# Reading a minibinder interface, mutation by mutation

The target is a lysozyme inhibitor LprI-like N-terminal domain-containing protein from Rhodobacterales.

Target sequence: MRGGRIFGIGMALLLAARPAVAQDILYSDDATRACLTAAQDSVAQEACIGASANACMSANDLGGTTMGMGGCLDREYQYWDGLLNAYYQTAIARAKKMDAEVRAYTPEAAVAEQTLREMQRAWIPYRDAACDFERAQWGGGTGGGPAAVGCLMRMTGEQALSLGRFGYGQ

Starting 68-residue binder: MSELDELLDRRHKIRFYFWVMRELYLQSKASGDPSSDGDFSYQDIERYLEERGPEEAERLFREFMRSR

This is the structural model for those sequences.
Amino acid sequence: MRGGRIFGIGMALLLAARPAVAQDILYSDDATRACLTAAQDSVAQEACIGASANACMSANDLGGTTMGMGGCLDREYQYWDGLLNAYYQTAIARAKKMDAEVRAYTPEAAVAEQTLREMQRAWIPYRDAACDFERAQWGGGTGGGPAAVGCLMRMTGEQALSLGRFGYGQ
Amino acid sequence: MSELDELLDRRHKIRFYFWVMRELYLQSKASGDPSSDGDFSYQDIERYLEERGPEEAERLFREFMRSR
Repeated sequence: MRGGRIFGIGMALLLAARPAVAQDILYSDDATRACLTAAQDSVAQEACIGASANACMSANDLGGTTMGMGGCLDREYQYWDGLLNAYYQTAIARAKKMDAEVRAYTPEAAVAEQTLREMQRAWIPYRDAACDFERAQWGGGTGGGPAAVGCLMRMTGEQALSLGRFGYGQ
Repeated sequence: MSELDELLDRRHKIRFYFWVMRELYLQSKASGDPSSDGDFSYQDIERYLEERGPEEAERLFREFMRSR
């Protein structure tokens, strides 16, 4: 992953001058948020994943470069990562409530919080491996980096929406 | 908005574009042309599909979906 990785370390601290990435301001979450607001079912929600990254890559000169493609995809990946973290907390709260109710009747079955935490802990390395495999299918081609970031965006968006449906299913 | 965008399943648009991009890259490498780098951009794929027309783009999309 070339586009997003070069600047993630101590060099990024020393090069606090990334004003050249001000062109990344052409990215906005608005397309994804508008899509989610209009979506009426889970299929429509999942179709929203990539809306902002697509607009970013289609509209920017940076979208015509490996670094630009990776940057657009990384920005929407960060959006979904934020939603995943928020929805996970809501899902945990609901799982705790379910367990409290279940404890009154079948205490041994009150494991919703435990299994949700176990599932998420197992899902993270699975996602990372799946996206490593996506990159590997490029055989070293420069598009492999952006493809891997797109994979991260997609899988993280899917997980976020899944946890959101559980947490807000009341 | 192009007619192509209306024909494609939006859930898979970015994955499809990258699938086309990879296929073209691999074809370029297999050709043995040392001057070809096969380094296609997202906008190159949009242009490529537009030039082929919606019928061919849809056929490629179905091939992509079967390759999944």

The target's site combines nonpolar side chains (M57, M69, L73, W138, P146), polar and charged ones (E46, N54, S58, Q137, R154) and a glycine-rich loop around T142. The binder meets it with two helices and the loop between them.

Every structure and outcome here is a model's prediction, untested at the bench. Mutations are always in the binder, and each mutant is compared with the parent sequence, the best design so far.

## 1. Y42W

Y42, in the binder's second helix, hydrogen-bonds to the target's N54 and rests against its M57 and M69. Is Y42W a neutral change for binding?

No, it is predicted to be detrimental, and the mutant has no reliable placement on the target. The bulkier ring may fit poorly in this sequence.

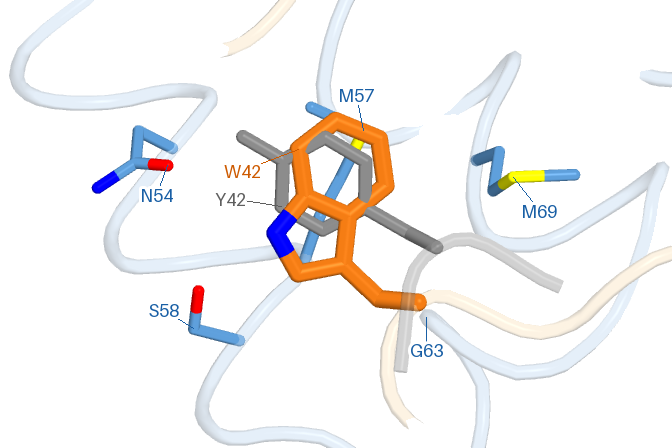
Y42W overlaid on the parent's pose near target N54, M57 and M69, with the old side chain gray, the new one orange and target residues blue. In every panel, a dashed line is a polar contact in that particular model; the text follows the consensus of the predictions, so the two can differ.

## 2. R11V

R11, in the first helix, lies against the target's V43, E46 and A47. True or false: R11V would favor binding.

False; it is predicted to disfavor binding strongly, leaving the docking uncertain. Short, uncharged valine probably cannot span that patch or complement the target's acidic E46.

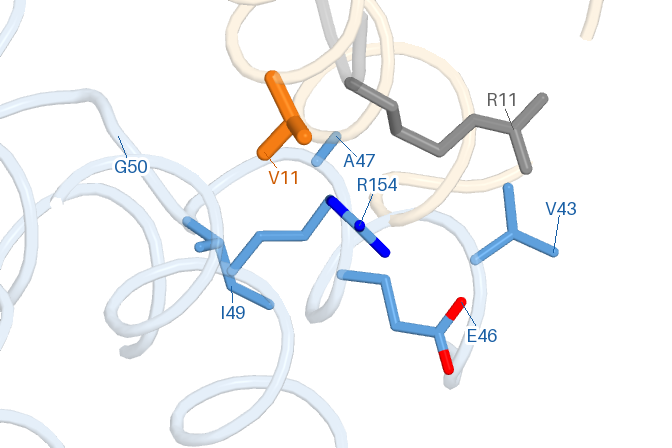
R11V overlaid on the parent's pose, with target V43, E46 and A47.

## 3. R10L and F18Y

In the first helix, R10 touches the target's A47, while F18 nestles against its L73, P146 and A147. Does R10L with F18Y compromise binding?

Yes, severely, according to the prediction, and no dependable arrangement emerges. Burying a hydroxyl among nonpolar groups could be costly, but R10L may share the blame.

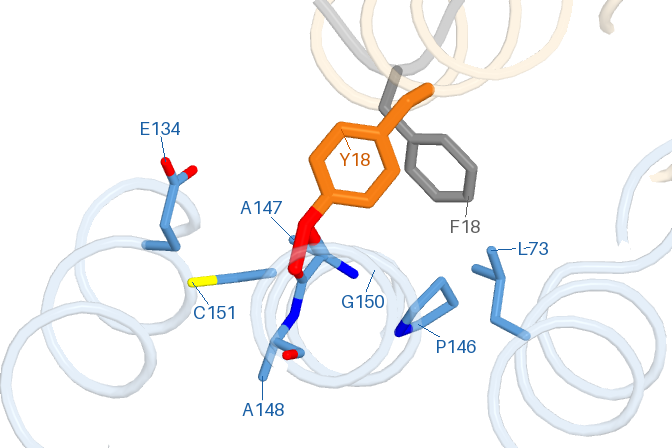
F18Y, with target L73, P146 and A147.

## 4. M21Y and R22P

Farther along that helix, M21 contacts the target's M69 and W138. R22 leans on the target's W138 and Q137, hydrogen-bonding to the latter. Do M21Y and R22P make the association less stable?

Yes, the modelled association is less stable, and its geometry is unclear. Proline lacks the backbone NH a helix needs, making it a likely culprit, though the tyrosine's effect cannot be separated.

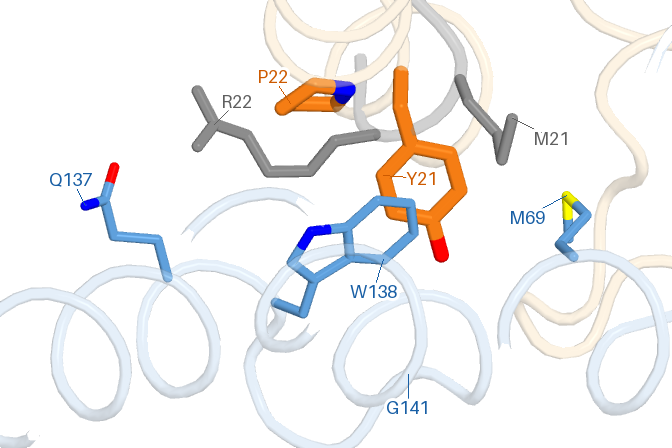
M21Y and R22P overlaid on the parent's pose, with target M69, Q137 and W138.

## 5. R22A

R22A alone shortens the arginine that meets the target's Q137 and W138 to a methyl group. Does it reduce binding?

Yes, predicted binding falls sharply, with no settled position for the binder. Alanine suits helices, so the loss probably reflects the missing hydrogen bond and the missing contact with the tryptophan.

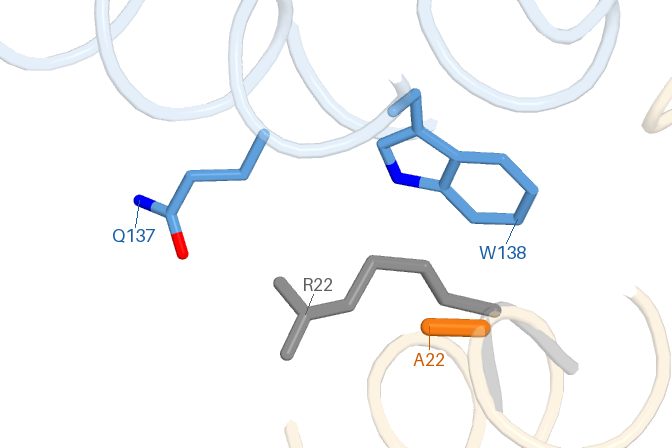
R22A overlaid on the parent's pose, with target Q137 and W138.

## 6. I14P and Q43R

I14, in the first helix, sits among the target's G50, A53, N54, M57 and L73. Q43, in the second, hydrogen-bonds to the target's backbone at S58 and N60. May I ask whether I14P with Q43R is bad news for binding?

Yes, the prediction is very bad news, and it offers no trustworthy complex. Proline could distort the helix at a tightly packed spot, while arginine may not reproduce glutamine's hydrogen bonds.

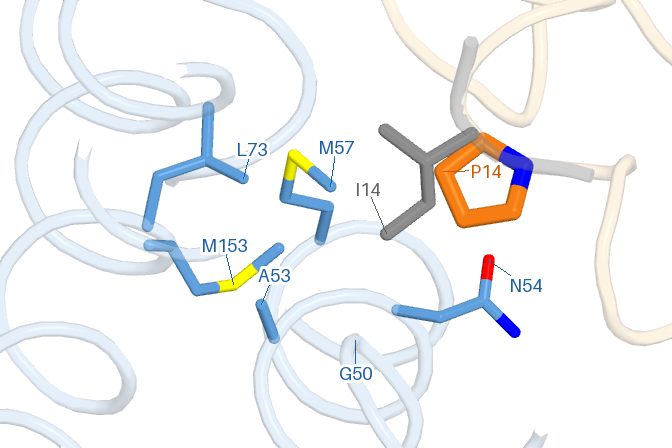
I14P, with target G50, A53, N54, M57 and L73.

## 7. Y42F

Y42F keeps the ring that meets the target's M57 and M69 but removes the hydroxyl, the likely partner of the target's N54. Is this neutral for binding?

No, it is predicted to be highly detrimental, and the binder's placement becomes doubtful. This position seems to need a ring that can also hydrogen-bond.

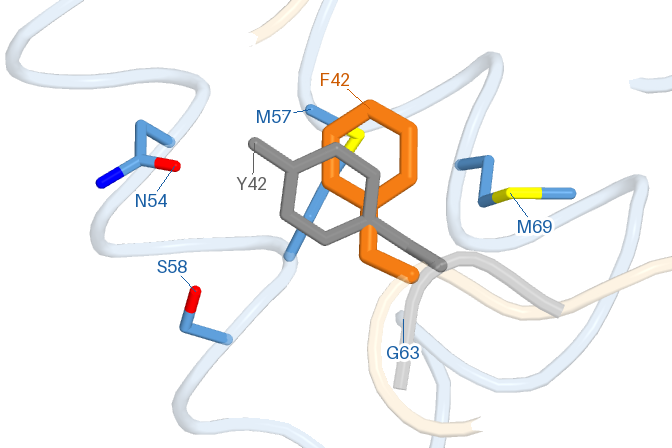
Y42F overlaid on the parent's pose, with target N54, M57 and M69.

## 8. R15L

R15, in the first helix, lies against the target's R154, bringing two positive charges together. True or false: R15L would favor binding.

False; predicted binding is much poorer, without a convincing docking. Removing the like charge is apparently not enough, perhaps because leucine offers a charged neighbor no polar partner.

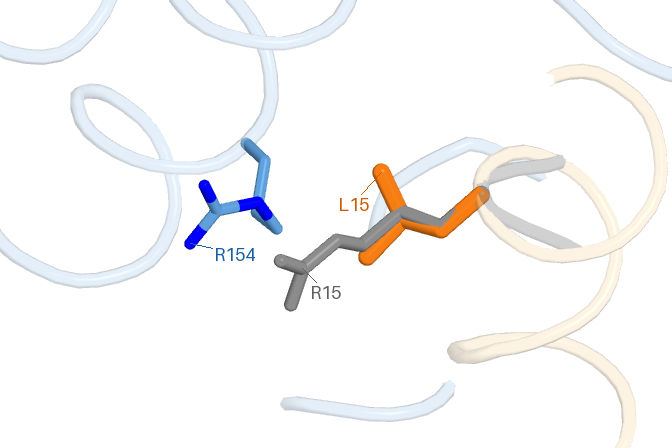
R15L overlaid on the parent's pose, with target R154.

## 9. R22I and D39G

R22 engages the target's Q137 and W138, and D39, in the binder's loop, hydrogen-bonds to the target's T142. Does R22I with D39G compromise binding?

Yes, heavily in the model, which cannot place the mutant with confidence. Neither replacement offers a side-chain hydrogen bond, and glycine may also loosen the loop.

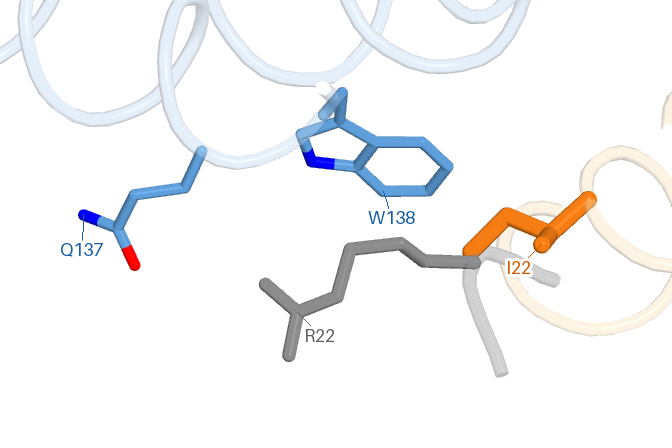
R22I, with target Q137 and W138.

## 10. R15E

R15E reverses the charge of the arginine facing the target's R154. Does it make the association less stable?

No, the association is predicted to become far more stable. E15 still lies against the target's R154, although the binder's R10 loses touch with target A47. Attraction probably replaces repulsion, something leucine could not supply. This mutant becomes the parent sequence.

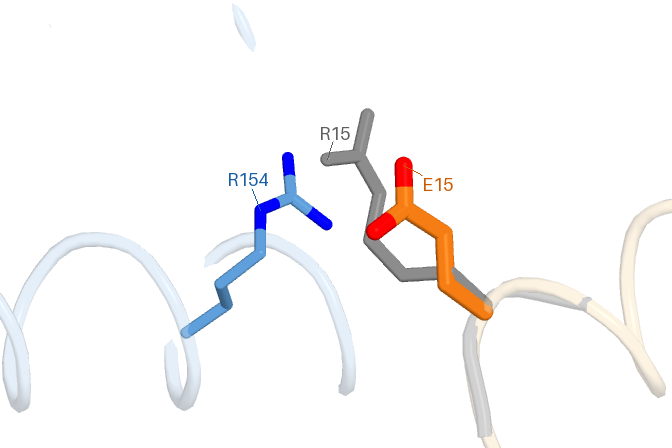
R15E, with target R154.

## 11. K13M

K13, in the first helix, rests against the target's N54. Does K13M reduce binding?

Yes, it reduces predicted binding. M13 makes no lasting contact with the target, and a hydrogen bond gained between binder E46 and target S58 does not compensate. Lysine's polar tip likely suits asparagine better than methionine's does.

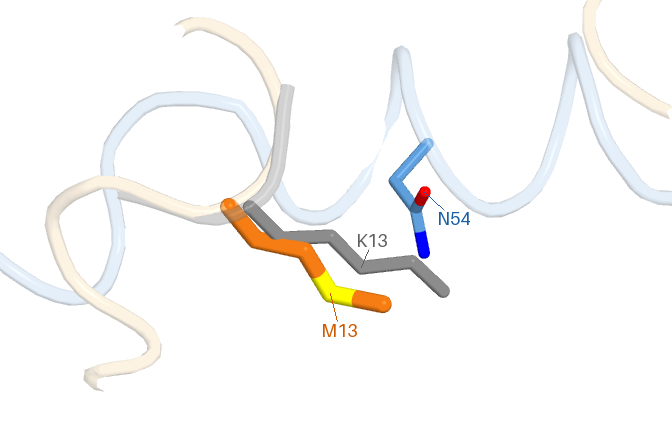
K13M, with target N54.

## 12. E15R and M21F

E15 meets the target's R154, and M21 its M69 and W138. Would you say that E15R with M21F is bad news for binding?

Yes, very bad news in the prediction, with the bound arrangement unresolved. Restoring arginine presumably restores the repulsion, so this says little about phenylalanine itself.

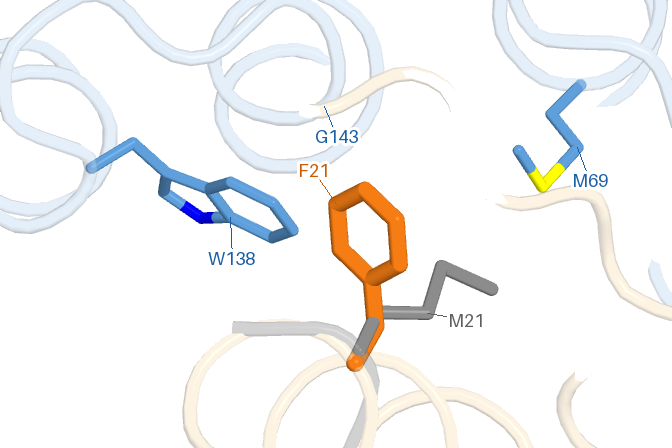
M21F overlaid on the parent's pose, with target M69 and W138.

## 13. E15D and F18R

E15 adjoins the target's R154, while F18 now contacts its M69, L73, P146 and A147. Is E15D with F18R neutral for binding?

No, the computed effect is strongly detrimental, and no credible docking remains. Arginine brings a charge into a nonpolar hollow, a plausible cause, though aspartate's shorter reach may also matter.

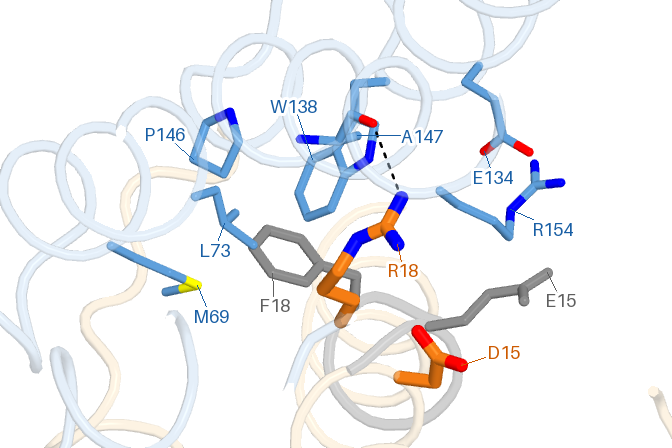
E15D and F18R, with target M69, L73, P146, A147 and R154.

## 14. Q43A and I45F

In the second helix, Q43 now hydrogen-bonds to the target's backbone at M57 and N60, while I45 has no consistent target contact. True or false: Q43A with I45F would favor binding.

False; it is expected to disfavor binding greatly. Neither new residue keeps hold of the target. Binder Y17 gains contact with target M69, and the backbones of binder G38 and F40 hydrogen-bond to target T142 and T66, respectively. However, binder K13 leaves target N54, and binder M21 leaves target M69 and W138. The interface seems to shift, through lost glutamine bonds, added bulk or both.

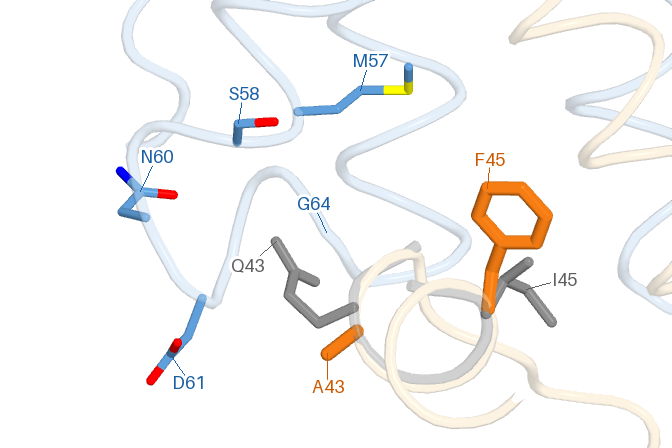
Q43A and I45F, with target M57, S58 and N60.

## 15. D9A

D9, in the first helix, makes no regular contact with the target. Does D9A compromise binding?

No, it is a predicted improvement. A9 also stays clear of the target, but binder L7 now meets target A44 and A47, and binder R10 regains target A47. Alanine favors helices more than aspartate does and may steady this stretch. D9A joins R15E in the parent sequence.

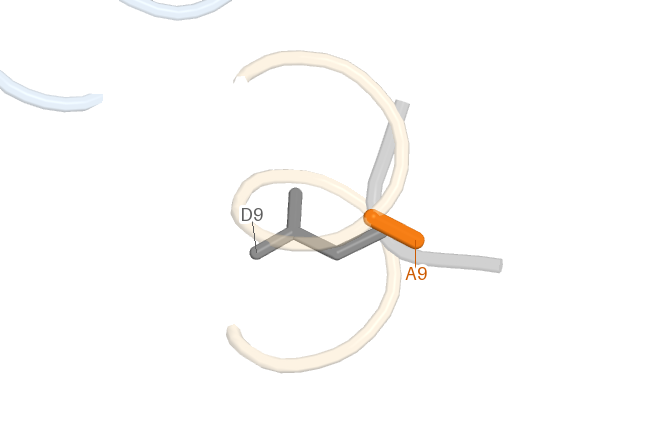
D9A, with no target residue near enough to draw.

## 16. R22V and Q43Y

R22 still engages the target's Q137 and W138. Q43 hydrogen-bonds to the target's backbone at M57 and N60 and touches its G63. Do R22V and Q43Y make the association less stable?

Yes, much less stable in the model, and the binder's position is uncertain. Two sets of hydrogen bonds are probably disrupted, though their shares of the loss are unknown.

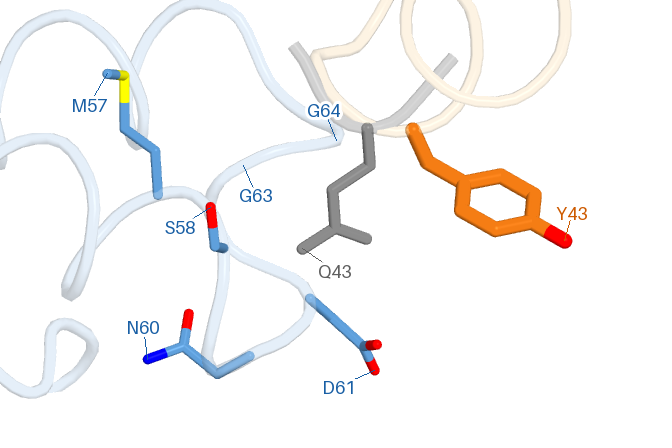
Q43Y overlaid on the parent's pose, with target M57, N60 and G63.

## 17. L26F and Y42W

L26, in the first helix, only grazes the target's Q137. Y42 hydrogen-bonds to the target's N54, contacts its M57 and M69, and makes a backbone-to-backbone hydrogen bond with its G63. Does L26F with Y42W reduce binding?

No, it increases predicted binding, and both mutations are kept. F26 settles against the target's W138. W42 covers the target's M57, G64 and M69, hydrogen-bonds to its S58 and pairs backbones with its G64. Binder F18 also reaches target W138, and binder E46 hydrogen-bonds to target S58, while binder I14 and S41 lose contact with target N54 and G64, respectively.

Added aromatic packing may explain the gain. Yet Y42W alone hurt the starting design, so the difference could come from L26F, the mutations kept since then, or both.

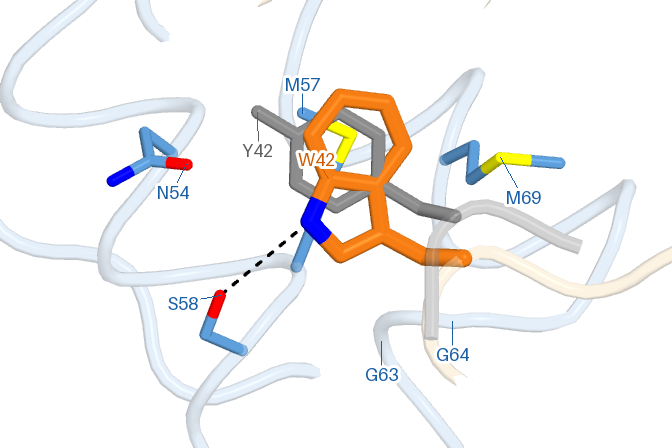
Y42W, with target M57, S58, G64 and M69.

## What this target wants

The best design carries D9A, R15E, L26F and Y42W. It is predicted to bind far better than the start, with a confidently modelled interface.

Final sequence: MSELDELLARRHKIEFYFWVMRELYFQSKASGDPSSDGDFSWQDIERYLEERGPEEAERLFREFMRSR

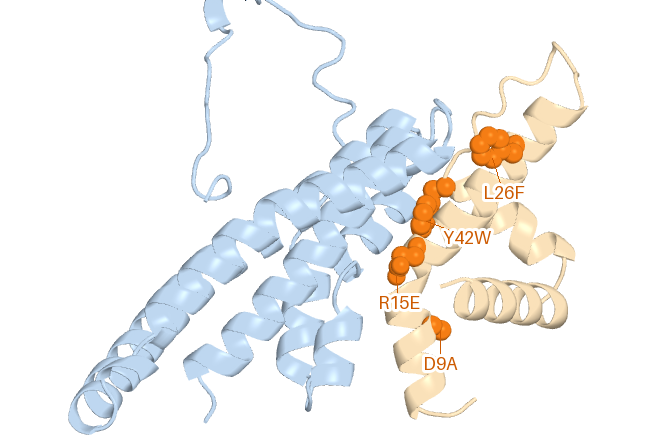
The final complex, with the target pale blue, the binder pale orange and the changed side chains as orange spheres.

The predictions favor a nonpolar center: binder I14, F18 and M21 against the target's M57, M69, L73 and W138, with binder Y25 and F26 adding rings around that tryptophan. Binder position 42 appears to want an aromatic side chain that can hydrogen-bond, with tryptophan's value depending on context. Helix-friendly A9 seems to help indirectly, near where binder L7 meets target V43, A44 and A47.

Around that center, they favor matched polar partners. In the final model, binder E15 forms a salt bridge with target R154, and binder R11 with target E46 and E158. Hydrogen bonds link binder K13 to target N54, binder R22 to target Q137, binder D39 to target T66 and T142, and binder Q43 to the target's backbone.

The predictions disfavor arginine or leucine at binder position 15, and replacing R11, K13, R22 or Y42 with the nonpolar residues tried alone there that cannot hydrogen-bond. Prolines in the first helix, polar groups at position 18 and replacements of Q43 also look unwise, although those were only tried in pairs.